A lone tyrosine stands on one of the helices of our binding site, among hydrophobic, polar and charged neighbours. It belongs to the target, a SLOG family protein from an unclassified Microcoleus, and facing it is a helical minibinder of 94 residues.

Target sequence: MYSPKLELLDYKIAIDREIHAQPELKEYNTAFFTGHRGVGQSVVKPINKLINMAISHGVTEFFSGMAIGTDLLAAEILTDRHLPWKAITPCPYQCIKWEKTHQNAYWQLLRSADAEIRISENYTPTCMMERNAYMVKHADLCLAVWDGRSNGGTYQTLKMARKAKKLIFAYNPQSNSFRTIDDHL

Starting binder: QISTIVRAIIARIRRILAKNKGDKEFQKLALILFKVAENLDSINPDSLKDIIKEMEEKLKKSGNPEVKRKVMFYLKTILYDLKFMEDDDDDDDQ

Structure prediction before any mutation:
Amino acid sequence: MYSPKLELLDYKIAIDREIHAQPELKEYNTAFFTGHRGVGQSVVKPINKLINMAISHGVTEFFSGMAIGTDLLAAEILTDRHLPWKAITPCPYQCIKWEKTHQNAYWQLLRSADAEIRISENYTPTCMMERNAYMVKHADLCLAVWDGRSNGGTYQTLKMARKAKKLIFAYNPQSNSFRTIDDHL
Amino acid sequence: QISTIVRAIIARIRRILAKNKGDKEFQKLALILFKVAENLDSINPDSLKDIIKEMEEKLKKSGNPEVKRKVMFYLKTILYDLKFMEDDDDDDDQ
Repeated sequence: MYSPKLELLDYKIAIDREIHAQPELKEYNTAFFTGHRGVGQSVVKPINKLINMAISHGVTEFFSGMAIGTDLLAAEILTDRHLPWKAITPCPYQCIKWEKTHQNAYWQLLRSADAEIRISENYTPTCMMERNAYMVKHADLCLAVWDGRSNGGTYQTLKMARKAKKLIFAYNPQSNSFRTIDDHL
Repeated sequence: QISTIVRAIIARIRRILAKNKGDKEFQKLALILFKVAENLDSINPDSLKDIIKEMEEKLKKSGNPEVKRKVMFYLKTILYDLKFMEDDDDDDDQ
């Protein structure tokens, strides 16, 4: 709601207030996703909320590791919303052993990414961990779909993120709740 | 009614526009958002949507492409967030 006739004094006061009310803000430019593989459509709305939370903190670019579940759902949502994102892939043909429908989705989404950053030219036993470490190192913020378990790949990535002092916005699909993690997991 | 996410995005747009002292159109848009921010507790979401769409159109005329792109990005995110809250798929046969 705005007045079509703004007084000159009101205009000057508004500008002065904006200049003086500019507190130092932590800027988060890039966010990455991590999360459980065994999730489906029920986390789509929570992922959208995580994305909007990231944007409200200054994020303008996203990373997806392209894994089944959280990563692919996030990539699909980012593509549908026309939000800038990069695929951070561990190796060529990451999806080679997946079911055909997941392979088709993978290739379609990879073509939709603004760029691909491929960690290794070939599969190696550590390429998935290295891909996760790359995302932790090069993103400012972590967006997680995590049920709170203290095991598995999602937990290990979250430990890396906290060791690197990266803020985490997490959705717990078991409790249907959101958590901001800026200290211990 | 207006989410804390939308409130935070509006604050970011205001900061971006206010820091662009050399563009009178950006300063006018900043003033509009200042008035919107002061009334967020009472503003109708449909009215906010209309104001944001009007700002998008006015922004197309400004000359600084980097600032225009950033502000447009945030305006579109607000519109998406308002539309997301109006999603009828959850109210129907689901």

All the structures and outcomes here are computed, and none is measured. Each mutant is made from, and compared with, the working design, meaning the best one so far.

## Mutant 1: L31F

Does L31F leave the binder holding the target better or worse than the starting design?

Prediction: Neither; binding looks about equal. Leu31, on the binder's second helix, lies against the target's Leu6 and Tyr11. Phenylalanine keeps Tyr11 but loses Leu6, so the larger ring seems to offer no advantage. We keep leucine.

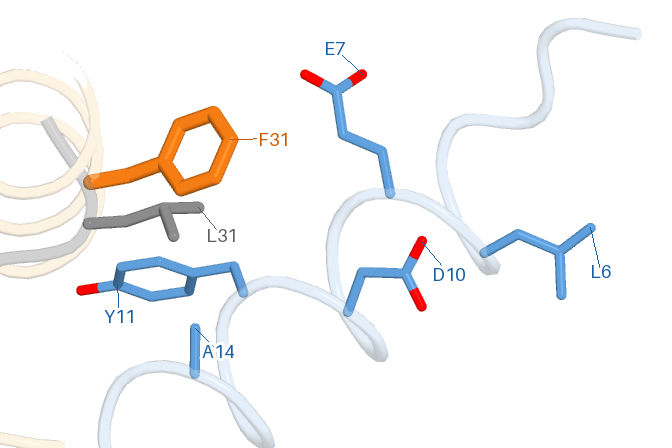
L31F near the target's Leu6 and Tyr11, with the old side chain in gray, the new one in orange and target residues in blue. The close-ups each come from a single predicted structure, whose polar contacts are dashed; a bond that most other predictions lack is treated as absent in the text.

## Mutant 2: T4E

Is T4E an affinity-raising edit?

Prediction: No, affinity is about unchanged. Neither threonine nor glutamate at this spot on the binder's first helix makes steady contact with the target. Elsewhere, the target's Tyr11 trades the binder's Gln27 for Phe34, to no evident benefit. Thr4 stays.

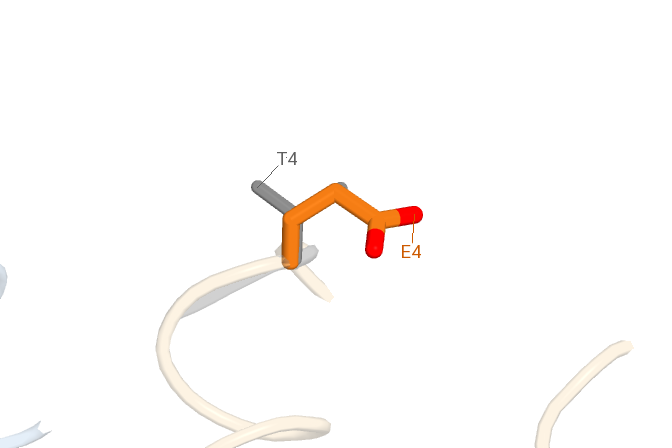
T4E, with no target residue near enough to be drawn.

## Mutant 3: T77N

What happens to binding when the binder carries T77N?

Prediction: Binding probably improves. Thr77, on the binder's fourth helix, rests against the target's Ile55. Asparagine keeps that contact, and its amide adds a hydrogen bond to the target's Arg81.

The pose also shifts. The binder's Ile9 reaches Ile55, Phe34 meets Tyr11 and Tyr74 hydrogen-bonds to the backbone of Gly58, while its Arg14 and Gln27 lose their packing with Glu18 and Tyr11. The gain may reflect both the new bond and this resettling. T77N joins the working design.

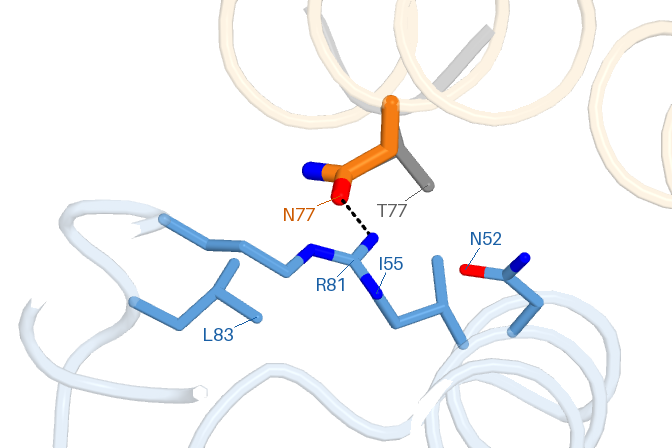
T77N among the target's Asn52, Ile55, Arg81 and Leu83.

## Mutant 4: A11F

What would you expect from applying A11F to the binder?

Prediction: Expect roughly unchanged binding. Ala11, on the binder's first helix, has no steady partner, whereas phenylalanine reaches the target's Glu18 and Leu25. Meanwhile, a salt bridge from the binder's Asp91 to the target's Lys45 disappears. The added contact brings no net gain, and we keep alanine.

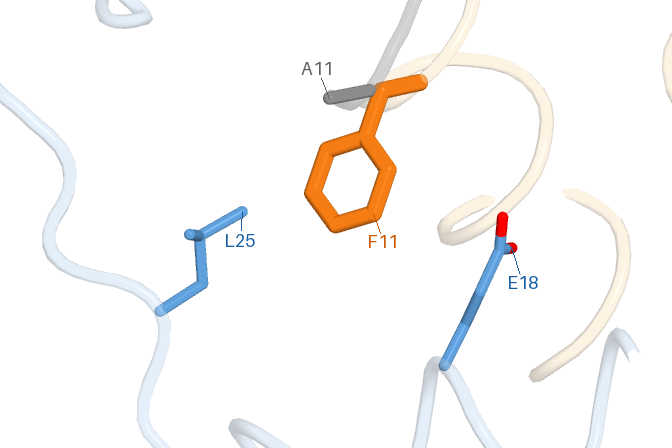
A11F beside the target's Glu18 and Leu25.

## Mutant 5: F34Y

With F34Y, does the binder hold the target more or less tightly than the working design does?

Prediction: Neither; the two look about equal. Phe34, on the binder's second helix, touches the target's Tyr11 and Ala14. Tyrosine retains only Ala14, and its hydroxyl finds no hydrogen bond across the interface. Phe34 remains.

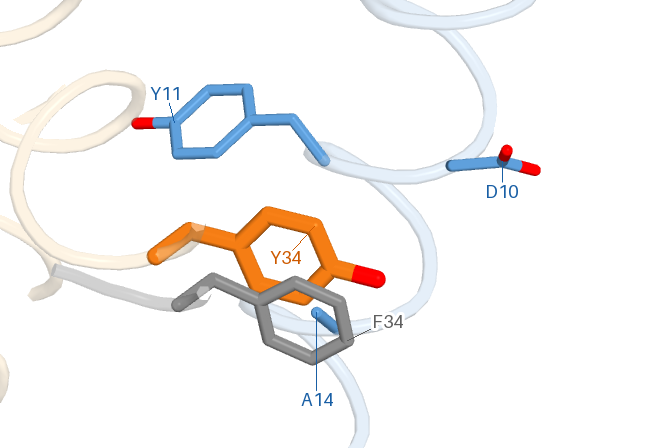
F34Y near the target's Asp10, Tyr11 and Ala14.

## Mutant 6: D81N

Does D81N bring a gain in affinity?

Prediction: Yes, affinity improves. Asp81, on the binder's fourth helix, hydrogen-bonds to the target's Asn52. Asparagine preserves the bond and also nestles against that residue. A neutral amide is generally cheaper to withdraw from water than a carboxylate, which may explain the gain even though the binder's Asp91 loses its salt bridge to Lys45. We carry D81N forward.

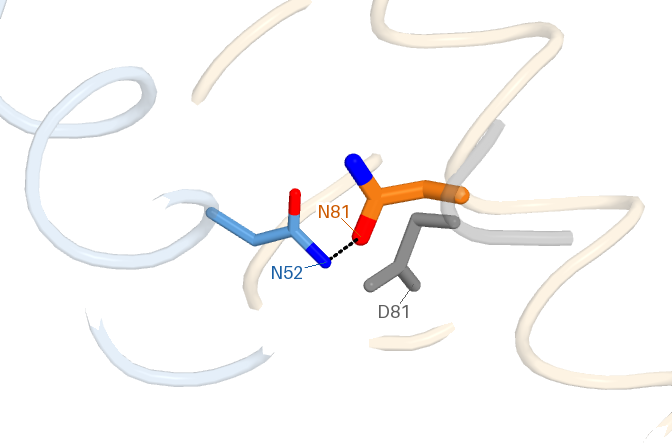
D81N facing the target's Asn52.

## Mutant 7: L31V

How does binding respond to L31V?

Prediction: It probably improves. The binder's Leu31 now touches the target's Leu8 and Tyr11, and valine keeps only Tyr11. The salt bridge from the binder's Arg12 to the target's Glu27 goes too, so the contacts do not explain the result. Since phenylalanine gave nothing earlier, perhaps a compact side chain lets the helix sit more comfortably. L31V is adopted.

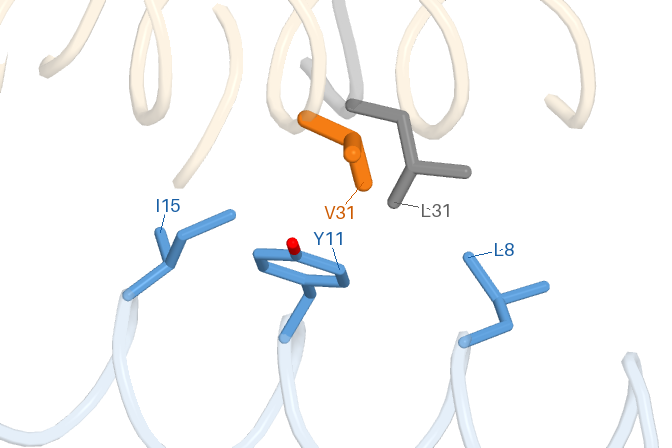
L31V beside the target's Leu8, Tyr11 and Ile15.

## Mutant 8: R15Y, A37K, K53E and Y74F

What would you expect if R15Y, A37K, K53E and Y74F were applied together?

Prediction: Expect stronger binding, probably. On the binder's first helix, Tyr15 keeps arginine's contacts with the target's Ile19 and Leu25 but gives up hydrogen bonds to Gln22 and the Pro23 backbone. On the second, Lys37 forms a salt bridge with the target's Glu18, where alanine had no steady partner. Position 53, on the third, has no lasting target contact before or after.

On the fourth helix, Phe74 lacks tyrosine's hydrogen bond to the target's Gly58 backbone, but lies against Ile55, Gly58 and Thr60. Elsewhere, the binder's Ile5 loses Met53 and its Phe84 loses Asn48. The new charge pair and the ring packing are plausible contributors, but we cannot credit any single edit. All four enter the working design.

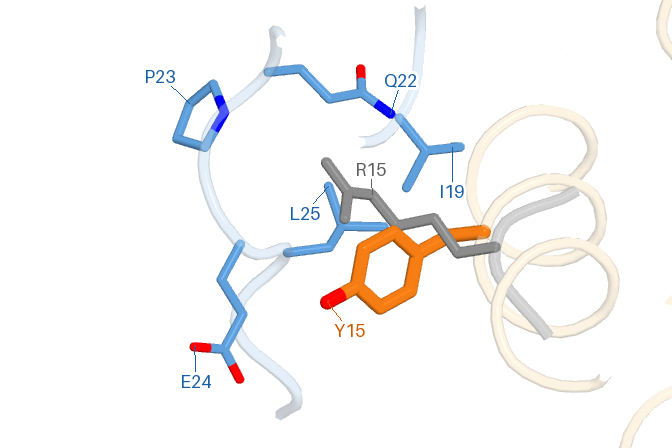
R15Y near the target's Ile19, Gln22, Pro23, Glu24 and Leu25.

## Mutant 9: I9T

Is binding better or worse with I9T?

Prediction: Worse. Ile9, on the binder's first helix, sits against the target's Ser56, which the smaller, more polar threonine only grazes. The binder's Ile5 regains the target's Met53, but this apparently cannot replace the hydrophobic cover that isoleucine supplies. We keep Ile9.

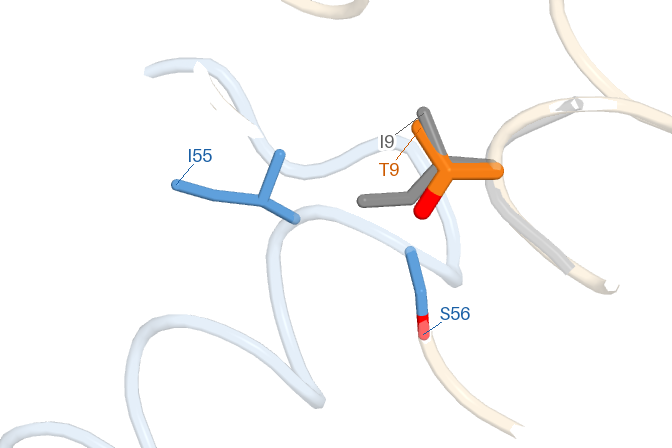
I9T next to the target's Ile55 and Ser56.

## Mutant 10: R14N

Is R14N an affinity-raising edit?

Prediction: No, it reduces affinity. Arg14 extends from the binder's first helix to form a salt bridge with the target's Glu18. Asparagine, short and uncharged, makes no steady target contact. The lost charge pair is the likely cause, although the binder's Phe84 does recover the target's Asn48. Arg14 stays.

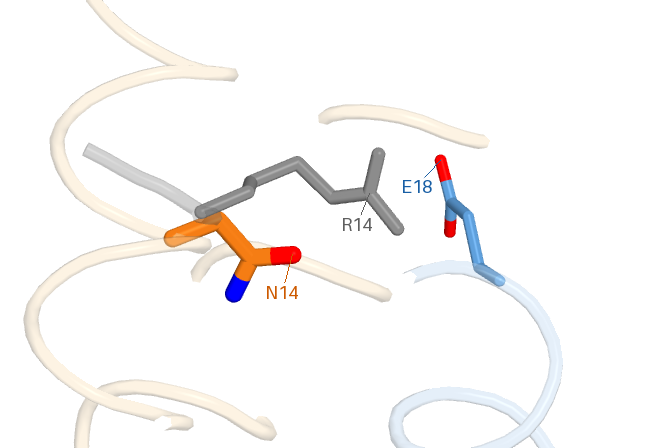
R14N opposite the target's Glu18.

## Mutant 11: R14V

What happens to binding when the binder carries R14V?

Prediction: It probably deteriorates sharply. Valine touches the target's Ile15 but, like asparagine, gives up the salt bridge to Glu18. This time the binder's Glu38 also comes close to Glu18, and repulsion between the acids may explain the steeper decline. The binder's Ala18 loses Ile19 as well, and new contacts from its Val31 to Leu8 and Phe84 to Asn48 do not compensate. We retain arginine.

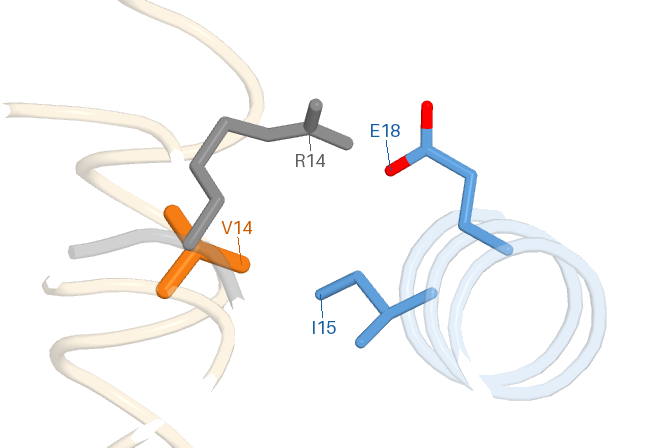
R14V near the target's Ile15 and Glu18.

## Mutant 12: K21L, Q27I, K70E and Y80V

What would you expect from combining K21L, Q27I, K70E and Y80V?

Prediction: Expect much weaker binding. In the working design, Lys21 in a loop and Lys70 on the fourth helix form salt bridges with the target's Asp16 and Glu27, respectively. The binder's Gln27 just brushes Lys12, while its Tyr80 hydrogen-bonds to Asn48 and leans on Asn48 and Arg81.

The mutant cannot be placed reliably on the target, so we have no new contacts to read. Losing the positive charges or the ring could each matter, and this mutant cannot separate them. None of the edits is kept.

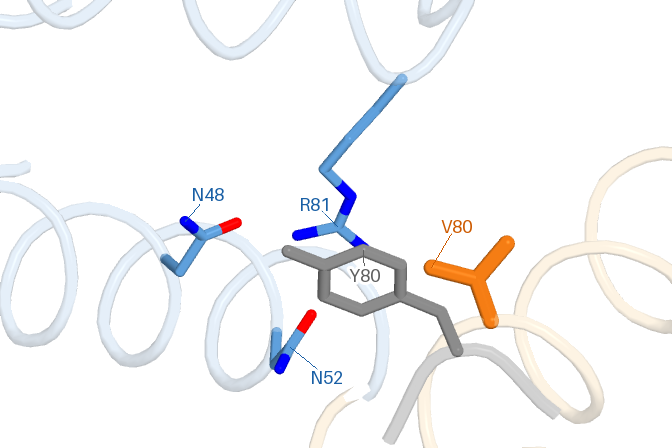
Y80V with the target's Asn48, Asn52 and Arg81.

## Mutant 13: D89E

Does D89E tighten or loosen the binder's grip on the target?

Prediction: Neither; it looks about equal. Position 89 lies in the binder's acidic tail, where neither aspartate nor the longer glutamate holds on to the target. A hydrogen bond appears between the binder's Gln27 and the target's Lys12, without a clear benefit. Asp89 stays.

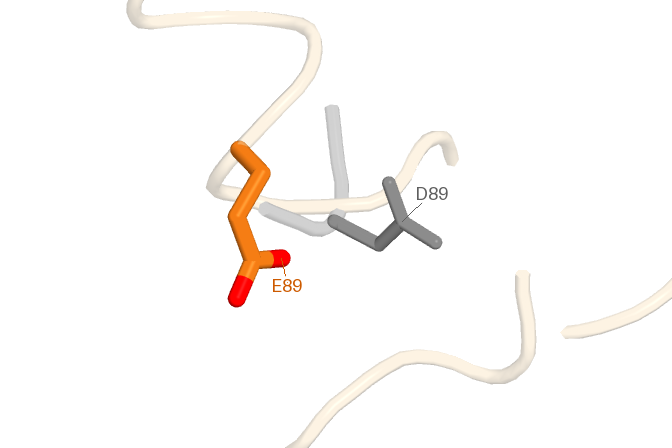
D89E, with the old binder laid onto the new pose and no target residue close enough to draw.

## Mutant 14: A11F

Does A11F raise affinity in the present working design?

Prediction: No, affinity is about unchanged. The binder's Ala11 now skims the target's Leu25, and phenylalanine settles against both Gln22 and Leu25. In both backgrounds, then, the ring finds partners without improving the outcome, which suggests that this position tolerates bulk but does not need it. We keep alanine.

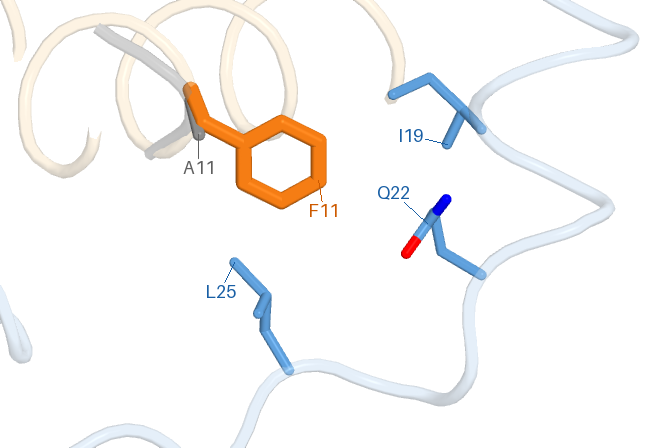
A11F near the target's Ile19, Gln22 and Leu25.

## Mutant 15: K70E

What happens to binding with K70E alone?

Prediction: It probably deteriorates severely. The binder's Lys70 pairs with Glu27 in a target loop, and with glutamate there, no trustworthy bound arrangement emerges. Reversing the charge presumably turns attraction into repulsion. This edit alone could account for the result of mutant 12, though that does not show its companions to be harmless. Lys70 stays.

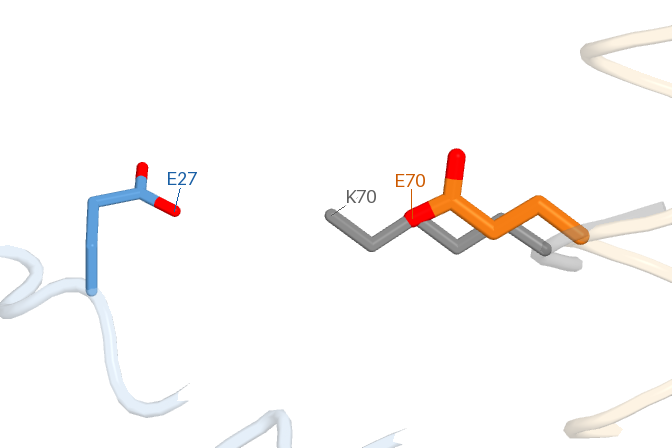
K70E opposite the target's Glu27.

## Mutant 16: K35W

What would you expect if the binder carried K35W?

Prediction: Expect weaker binding, most likely. Lys35, on the binder's second helix, forms a salt bridge with the target's Glu7 and lies along Tyr11. Tryptophan gives up both and meets the target's Tyr2, as does the binder's Ile32. The binder's Tyr15 also exchanges its Ile19 contact for a hydrogen bond to Glu24. Lysine seems the better match, offering a charged tip for the acid and a hydrocarbon stem for the ring, and we keep it.

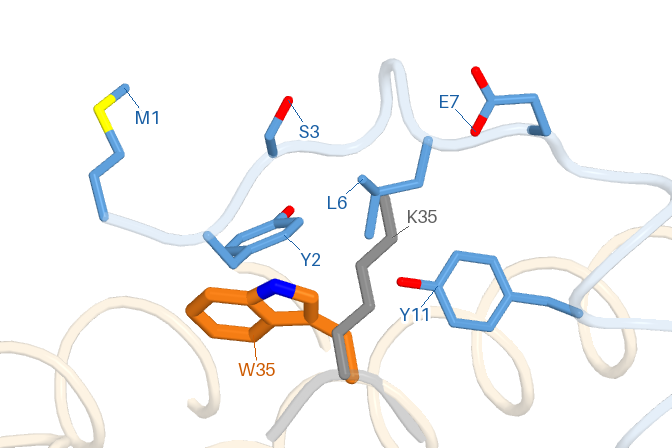
K35W near the target's Tyr2, Leu6, Glu7 and Tyr11.

## Mutant 17: Y80F

Is binding better or worse with Y80F?

Prediction: Neither; it looks about equal. The binder's Tyr80 hydrogen-bonds to the target's Asn48 and rests against Asn48 and Arg81. Phenylalanine loses Asn48, keeps Arg81 and picks up Asn52, while the binder's Phe84 gains Lys45 and Asn48. The hydroxyl appears dispensable, perhaps because the new packing makes up for it. Tyr80 remains.

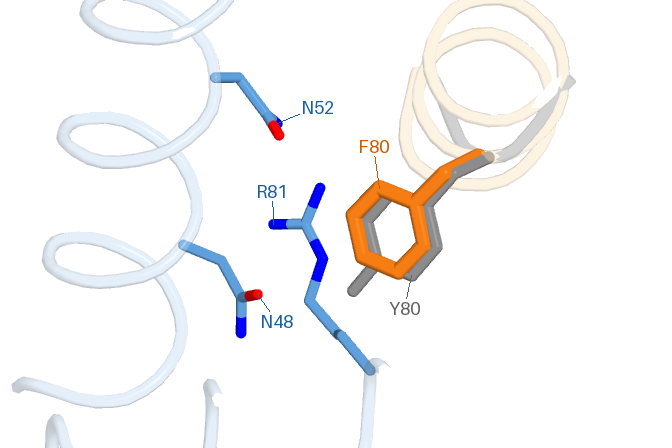
Y80F among the target's Asn48, Asn52 and Arg81.

## What this target wants

The best design is mutant 8, which carries R15Y, L31V, A37K, K53E, Y74F, T77N and D81N. It is predicted to bind far better than the starting design, with a confidently modelled interface.

Final binder: QISTIVRAIIARIRYILAKNKGDKEFQKLAVILFKVKENLDSINPDSLKDIIEEMEEKLKKSGNPEVKRKVMFFLKNILYNLKFMEDDDDDDDQ

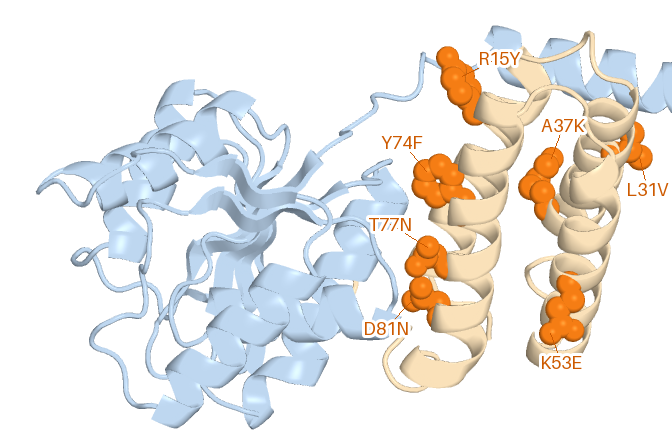
The final complex, with the target in pale blue, the binder in pale orange and the side chains that differ from the start as orange spheres.

The predictions favor positive side chains facing the target's acids. The binder's Lys70 with Glu27, Arg14 with Glu18 and Lys35 with Glu7 have the clearest support. Its Lys37 with Glu18 and Lys21 with Asp16 follow the same pattern, but neither is tested alone.

Along the binder's fourth helix, they favor neutral amides: Asn77 for the target's Arg81 and Asn81 for its Asn52. Either tyrosine or phenylalanine serves at position 80.

For packing, they favor the binder's Ile9 against Ser56 and a compact Val31 against Tyr11. The modelled interface also sets the binder's Phe34 against Tyr11, Ala14 and Ile15, its Tyr15 against Ile19 and Leu25, and its Phe73 and Phe74 around Ile55 and Thr60, while its Arg12 hydrogen-bonds to the target's backbone.

Extra bulk at binder position 11 and acidic edits at 4 or 89 bring no predicted gain. The changes to avoid are a small polar residue at 9, loss of the positive charge at 14 or 35 and, above all, an acid at 70.